A binder for this site on the plasmid maintenance system killer protein from Micrococcaceae faces a mixed chemical problem. The surface is largely helical, with alanines, glycines and aliphatic side chains lying among many lysines and next to a short strand. A partner has to cover nonpolar patches while accommodating charges and exposed backbone groups.

The target sequence is: MKVYSTNKKLAKAAASAAEAKKLYGADVGKALGLRIKQLHSARMISDLTGSTGKWAPKKHNLKGMYAAHVTPNYRLLVEFNDDETVANLIDIVDYH

The starting design, a 94-residue minibinder, is: QQFEIDADTWDEFDVNSERAKVALSIFDLFIDLLEEAGSPESISKDAFLDEYSLEELEQAEAQLKEFAKLFDGEMKELFELLAEFSAELRKEKQ

Predicted structure:
């Protein structure tokens, strides 16, 4: 799947392991890399929800919005287009 | 404004091999059970012994050690703990 971001900070981190460490720290930055590698390998959303990372739809009135675990306390928010060919990295959020 | 993310940026991560899938699935299951149990010591080994074969536990142990090398902080410690946990499960199956 093609991966983009409309979030400048997150896009910098997603495009460079050094920037990911700088912007999000060693653990969150590296774990972000795991999720991005999954996204590039996936052909459709079911490849993600049927795989590791606990991908699940968000229930807050947002269509095409999914969350994955990055670390135990952090989630990656991703929005998919209707054709499931493009992933937009939205944010990394802290969920305790 | 959209910024495309290059496909080869994270090539060092193995997420597609069978041993990587097993290792990461053990990570996911452990975190779920930790949330239920409240401590690592209270986590049921039977859930893992029923789910994973001896070969899968051996593969996961090796791969969890490799993942630990890629991290520095609490994630490194967690991958190391899970490698040790997988080894304990392997010994119980033998």
């Amino acid at each position: 799947m093609k991966v983009y971001s409309t979030n400048k900070k997150l896009a910098k981190a997603a495009a460079s392991a050094a920037e990911a460490k700088k912007l999000y720290g060693a653990d969150v930055g590296k774990a972000l890399g795991l999720r991005i590698k999954q996204l590039h390998s996936a052909r459709m959303i079911s490849d993600l929800t049927g795989s590791t990372g606990k991908w699940a739809p968000k229930k807050h009135n947002l269509k095409g919005m999914y969350a994955a675990h990055v670390t135990p306390n952090y989630r990656l928010l991703v929005e998919f287009n209707d054709d499931e060919t493009v992933a937009n990295l939205i944010d990394i959020v802290d969920y305790h | 404004q959209q910024f495309e993310i290059d496909a080869d940026t994270w090539d060092e991560f193995d997420v597609n091999s069978e041993r990587a899938k097993v290792a990461l699935s053990i990570f996911d299951l452990f975190i779920d059970l930790l949330e239920e149990a409240g401590s690592p010591e209270s986590i049921s080994k039977d859930a893992f012994l029923d789910e994973y074969s001896l070969e899968e536990l051996e593969q996961a142990e090796a791969q969890l050690k490799e993942f630990a090398k890629l991290f520095d902080g609490e994630m490194k410690e967690l991958f190391e703990l899970l490698a040790e946990f997988s080894a304990e499960l392997r010994k119980e199956k033998q």

Every structure and outcome here is a computed view of the interface, not a laboratory measurement. Each variant is made from the best design so far, and its substitutions carry forward only if it improves on that design.

Following D72H, in a binder loop, how does binding compare with the starting design? It is predicted to be worse. Binder Asp72 only grazes target Lys21, Ala26 and Asp27. Histidine rests against Ala26 and makes a backbone hydrogen bond to Asp27, but binder Leu70 loses its backbone bond to target Lys30. Removing a negative charge near Lys21 may cost more than the new contacts return.

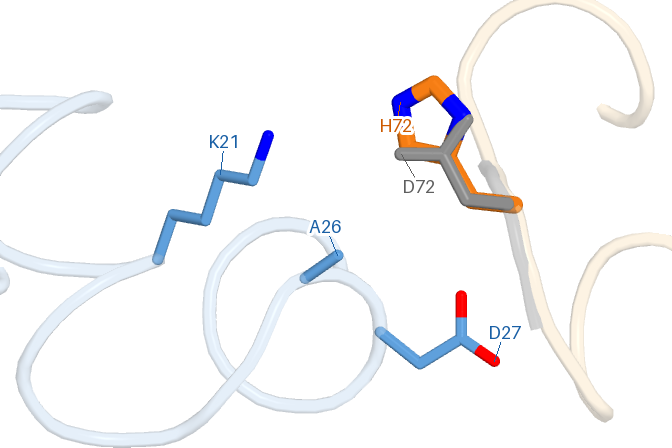
D72H is shown with the old side chain gray, the new one orange, and target Lys21, Ala26 and Asp27 blue. These views use one predicted model apiece and draw its polar contacts as dashes; only those that persist from model to model count as bonds in the text.

Does the binder attach better after E35D, in its first helix? No, it is predicted to attach about as before. Neither acid keeps a steady contact with the target, so shortening the side chain while retaining its charge probably matters little.

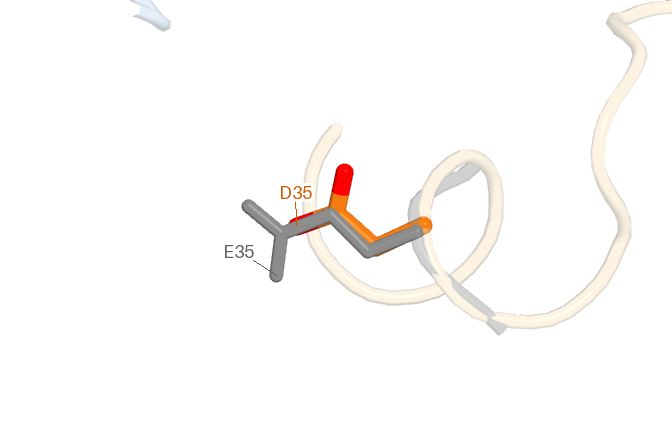
E35D is shown with no target residue near enough to draw.

Is binding gained or reduced with D72F/M75K? Predicted binding is greatly reduced. Binder Met75, in the fourth helix, ordinarily lies against target Asp27 and Thr71, but this variant cannot be placed reliably. Removing an acid and adding a lysine may suit a lysine-rich target poorly, although neither substitution can be blamed separately.

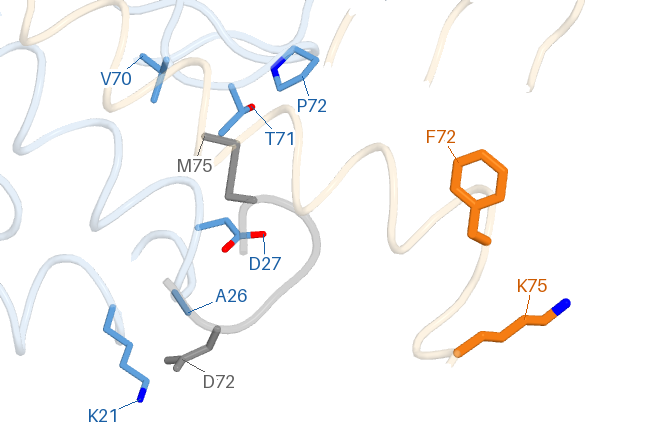
D72F/M75K is laid onto the earlier design's pose, near target Lys21, Ala26, Asp27 and Thr71.

How does the binder fare with F3E, near its amino terminus? Its modelled binding is comparable. Binder Phe3 pairs its backbone with target Ser5 and leans on Lys8 and Ala11, whereas glutamate merely brushes target Tyr4. Those contacts seem dispensable, or perhaps the added negative charge compensates for them.

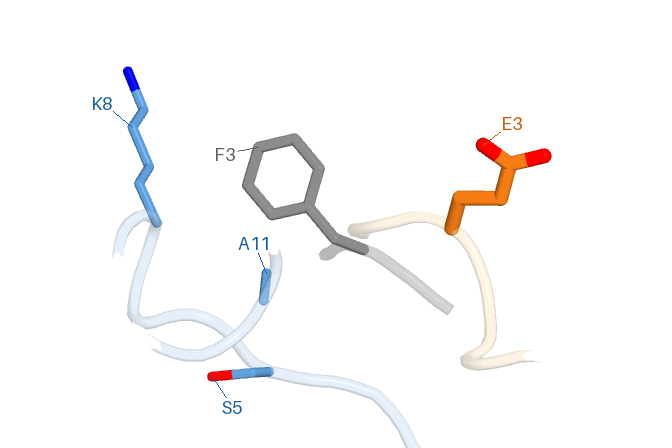
F3E appears beside target Ser5, Lys8 and Ala11.

Does I5Q, in the same extended loop, make the binder attach better? No, it is expected to attach far less well. Binder Ile5 nestles among target Val3, Tyr4, Ala11, Ala14 and His40, with backbone hydrogen bonds to Val3 and His40. With glutamine, no dependable arrangement emerges. A polar amide is probably a poor replacement for a branched hydrocarbon in this largely nonpolar pocket.

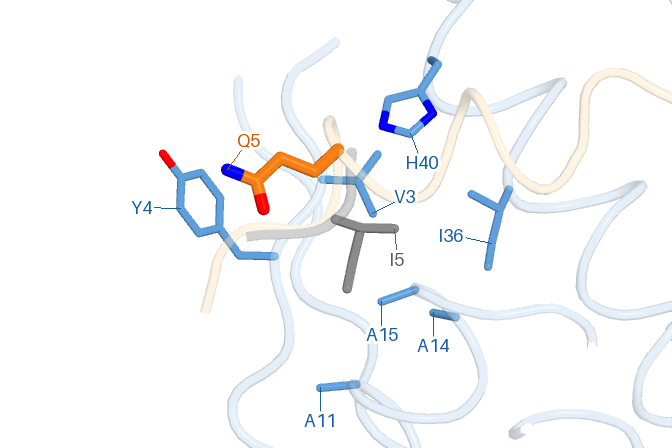
I5Q is laid onto the earlier design's pose, among target Val3, Tyr4, Ala11, Ala14 and His40.

Is binding gained or reduced with F3Y/A7S? Neither, as the prediction is essentially unchanged. Binder Tyr3 reproduces phenylalanine's contacts with target Ser5, Lys8 and Ala11, and binder Ser7 sits against target His40 as alanine does. The added hydroxyls appear to be tolerated without finding new partners.

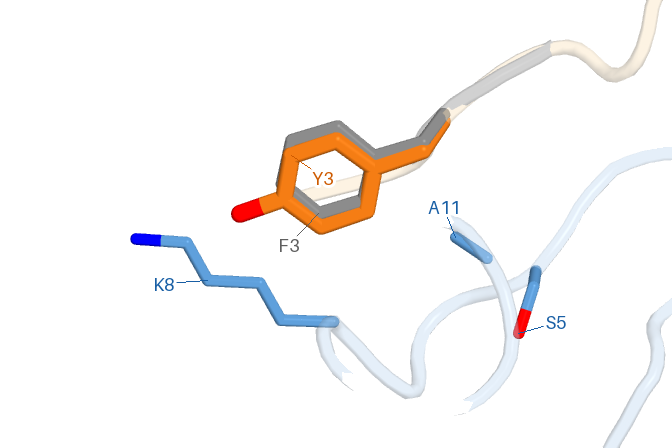
F3Y, from F3Y/A7S, is drawn with target Ser5, Lys8 and Ala11.

Following F3Y/F27Y, how does the binder compare with the best design so far? It is predicted to bind better, and both substitutions carry forward. Binder Tyr3 again preserves the existing contacts. In the first helix, binder Phe27 has no lasting target contact, while tyrosine just reaches target Val70, Thr71 and Pro72. Its hydroxyl may usefully extend the interface, but this pair alone cannot assign the credit.

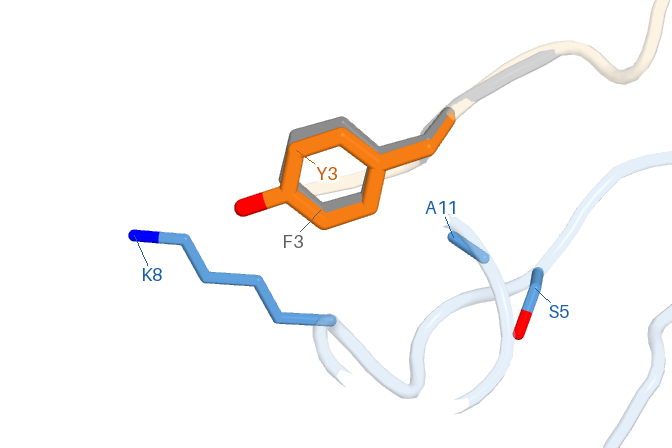
F3Y, from F3Y/F27Y, is drawn with target Ser5, Lys8 and Ala11.

Does the binder attach better after the reversal Y3F? No, its computed binding is about the same, and Tyr3 stays. Either ring makes the same contacts with target Ser5, Lys8 and Ala11. Because this variant differs from the start only by F27Y, it points to binder Tyr27 as the source of the preceding gain, light though its contacts are.

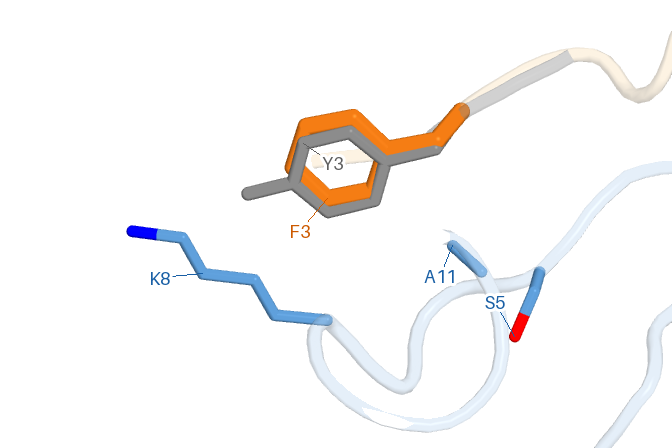
Y3F appears beside target Ser5, Lys8 and Ala11.

Is binding gained or reduced with I5M/F13M? It falls sharply in the prediction, and the binder's placement becomes uncertain. The pair alters both the pocket-filling Ile5 and binder Phe13, a loop residue covering target Lys30, Gly33, Leu34 and Lys37. Methionine is nonpolar but flexible and unbranched, so shape may matter at one or both positions.

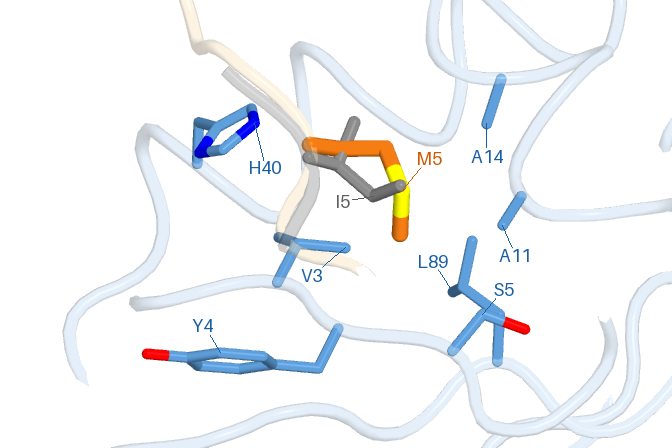
I5M is shown among target Val3, Tyr4, Ala11, Ala14, His40 and Leu89.

How does binding compare after W10I, in the binder's amino-terminal loop? It is predicted to be far worse. Binder Trp10 lies among target Ala14, Ser16, Ala17, Ala20, Gly33 and Ile36, and hydrogen bonds to the backbone of Ala14. Isoleucine instead meets target Lys30, Gly33 and Leu34, and the loop's contacts rearrange, breaking the salt bridge from binder Asp11 to target Lys37. The small target residues apparently leave a hollow suited to a broad indole, whose size and hydrogen bond donor the isoleucine side chain lacks.

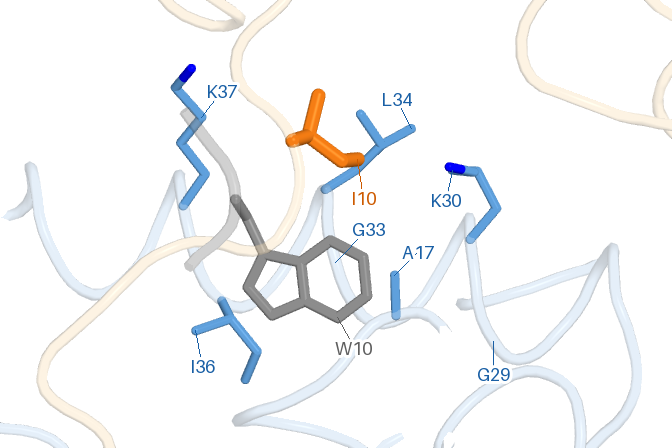
W10I is drawn with target Ala17, Lys30, Gly33, Leu34, Ile36 and Lys37.

Does the binder attach better with I5Q/I31Y? No, predicted attachment is much poorer, with no trustworthy bound structure. Binder Ile31, in the first helix, only skims target Pro72. Since I5Q is already damaging alone, glutamine in the nonpolar pocket could account for the result, and the effect of tyrosine itself remains unknown.

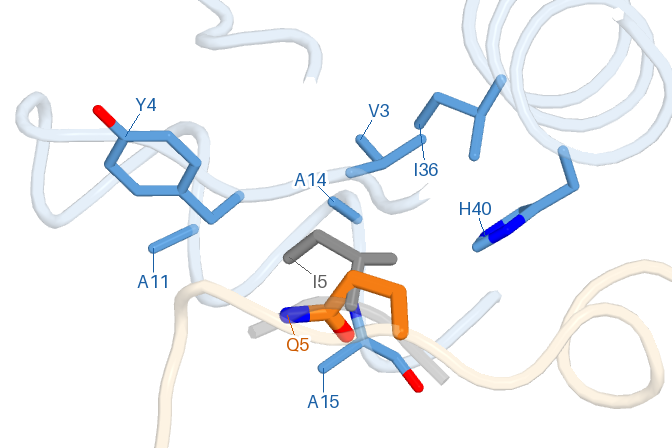
I5Q is shown among target Val3, Tyr4, Ala11, Ala14 and His40.

Is binding gained or reduced with D72E? Predicted binding is gained, and the substitution joins F3Y/F27Y in the best design so far. In the design it is made from, binder Asp72 forms a salt bridge with target Lys21. Glutamate keeps that bridge and also settles against target Ala26, plausibly thanks to its extra methylene. Histidine likewise reaches Ala26, and both variants lose the backbone bond from binder Leu70 to target Lys30. Their opposite outcomes suggest that the negative charge matters, though they are tested in different backgrounds.

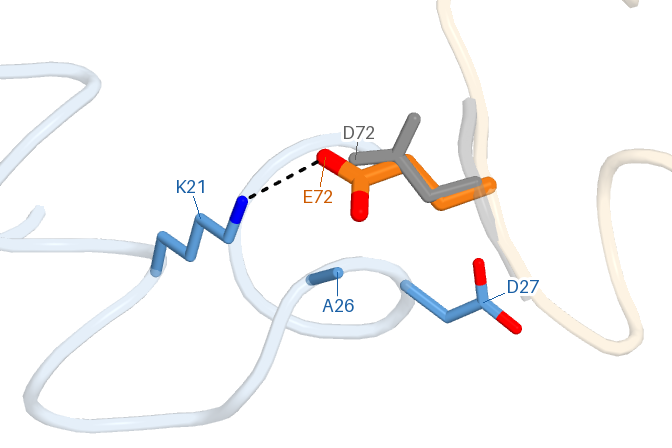
D72E appears beside target Lys21, Ala26 and Asp27.

Following D6S, how does the binder compare with the best design so far? It is predicted to bind comparably. At this binder loop position, aspartate and serine each make only glancing contact with target His40, so the charge seems to contribute little.

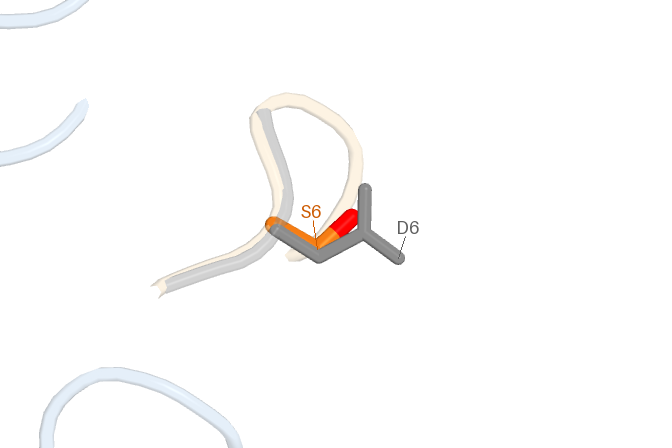
D6S is shown with no target residue close enough to include.

Does F13A help the binder attach? No, modelled attachment stays about level. Alanine still touches target Leu34 and Lys37 but gives up Lys30 and Gly33, and binder Glu12 loses its salt bridge to Lys30. New contacts from binder Phe71 and Glu72 to target Asp27 may offset this. Tolerance here also makes I5M the likelier cause of the I5M/F13M result, without proving it.

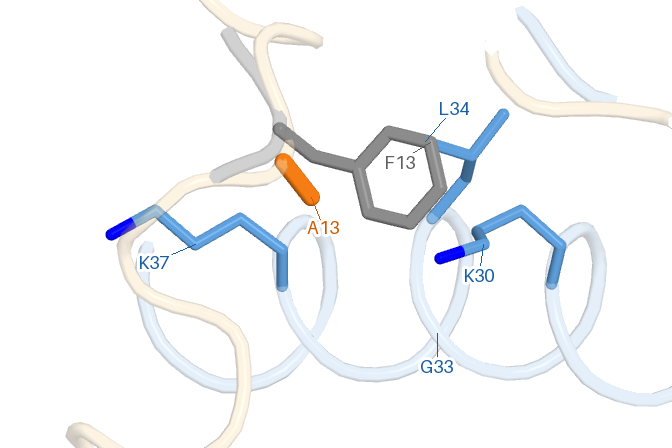
F13A is drawn with target Lys30, Gly33, Leu34 and Lys37.

Is binding gained or reduced with I5L? Computed binding is greatly reduced. Leucine retains the backbone pairing with target Val3 and most of the nonpolar contacts, and it reaches target Leu89, but it loses both the packing and the backbone hydrogen bond with target His40. Moving the branch by one carbon appears to spoil the fit, which suggests that this pocket selects for shape as well as hydrophobicity.

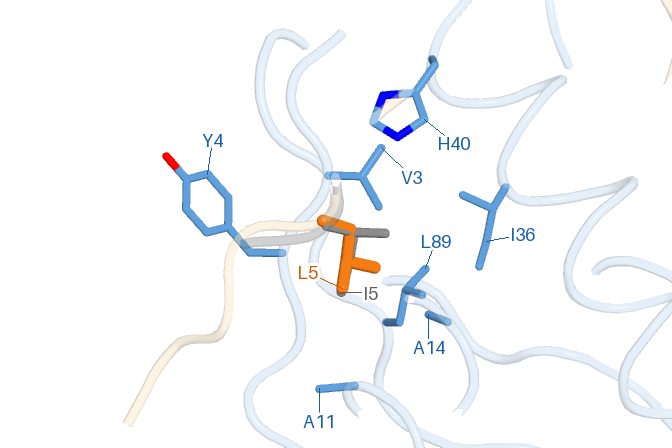
I5L is shown among target Val3, Tyr4, Ala11, Ala14, His40 and Leu89.

How does the binder fare after E4V? Its predicted binding is similar. Binder Glu4 lies along target Tyr4, whereas valine only brushes Tyr4 and Val3. Binder Ile5 also stops packing against target His40, so losing that contact alone is unlikely to explain the large penalty for I5L.

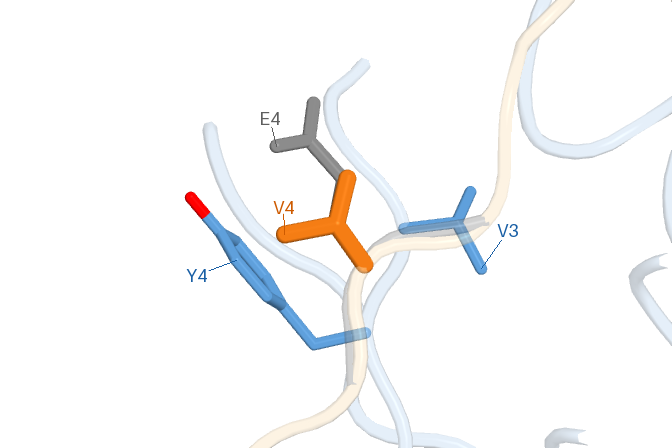
E4V appears beside target Val3 and Tyr4.

Does the binder attach better after F71Y, in the loop before its fourth helix? No, it is expected to attach far less well. Tyrosine keeps phenylalanine's contacts with target Lys30 and Ala31 and adds one with Asp27, so the contacts do not explain the drop. One possibility is that the hydroxyl is shielded from water without finding a good hydrogen bond partner.

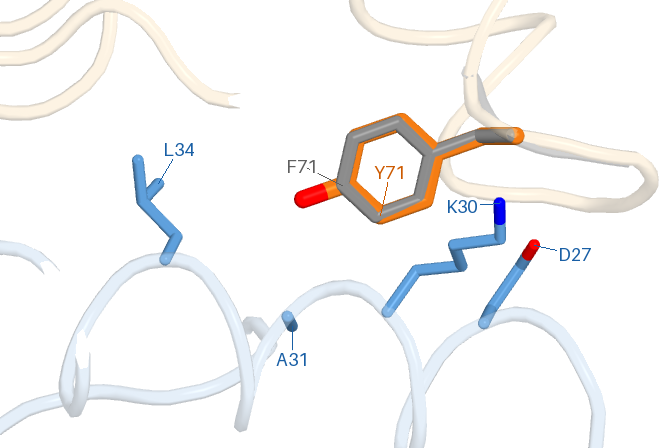
F71Y is drawn with target Asp27, Lys30, Ala31 and Leu34.

Is binding gained or reduced with A7L? It is reduced in the prediction. Leucine touches target His40 as alanine does, while binder Ile5 loses its packing there, and new contacts elsewhere with target Tyr4 and Asp27 do not rescue the variant. As serine is tolerated in F3Y/A7S, bulk beside His40 is a plausible cause.

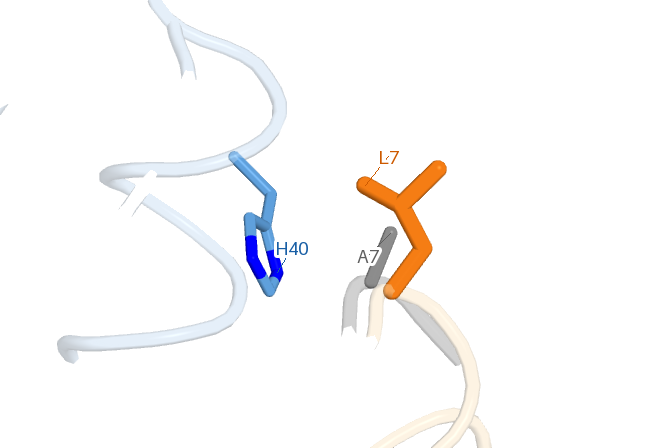
A7L appears beside target His40.

The best design overall carries F3Y/F27Y/D72E. It is predicted to bind far better than the start, and its interface is modelled with confidence.

Its sequence is: QQYEIDADTWDEFDVNSERAKVALSIYDLFIDLLEEAGSPESISKDAFLDEYSLEELEQAEAQLKEFAKLFEGEMKELFELLAEFSAELRKEKQ

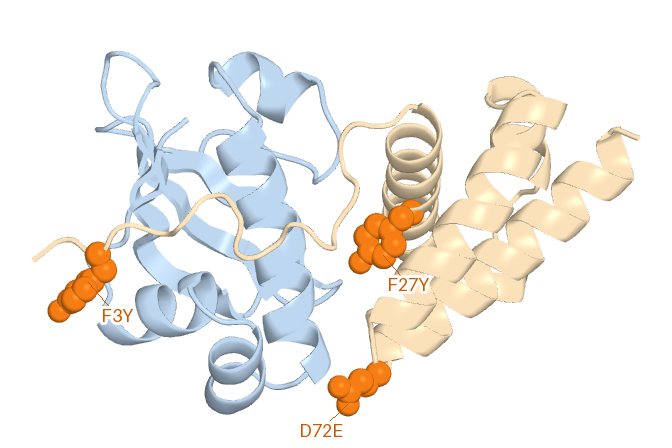
The whole final complex shows the target in pale blue and the binder in pale orange, with side chains that differ from the start as orange spheres.

The predictions favor a binder whose amino-terminal loop fits the target's nonpolar hollows closely. Binder Ile5 supplies a beta-branched hydrocarbon between target Val3, Ala14 and His40, and binder Trp10 supplies a broad ring that bonds to the backbone of target Ala14. A small side chain suits binder position 7. Elsewhere on the binder, they favor phenylalanine at 71 against target Lys30 and Ala31, glutamate at 72 reaching target Lys21 and Ala26, and tyrosine at 27 near target Val70, Thr71 and Pro72.

Binder positions 3, 4, 6, 13 and 35 tolerate the substitutions tried. The predictions disfavor a polar or differently branched residue at 5, a smaller aliphatic one at 10, bulk at 7, a ring hydroxyl at 71, and loss of the acid at 72, whether alone or together with a lysine at 75.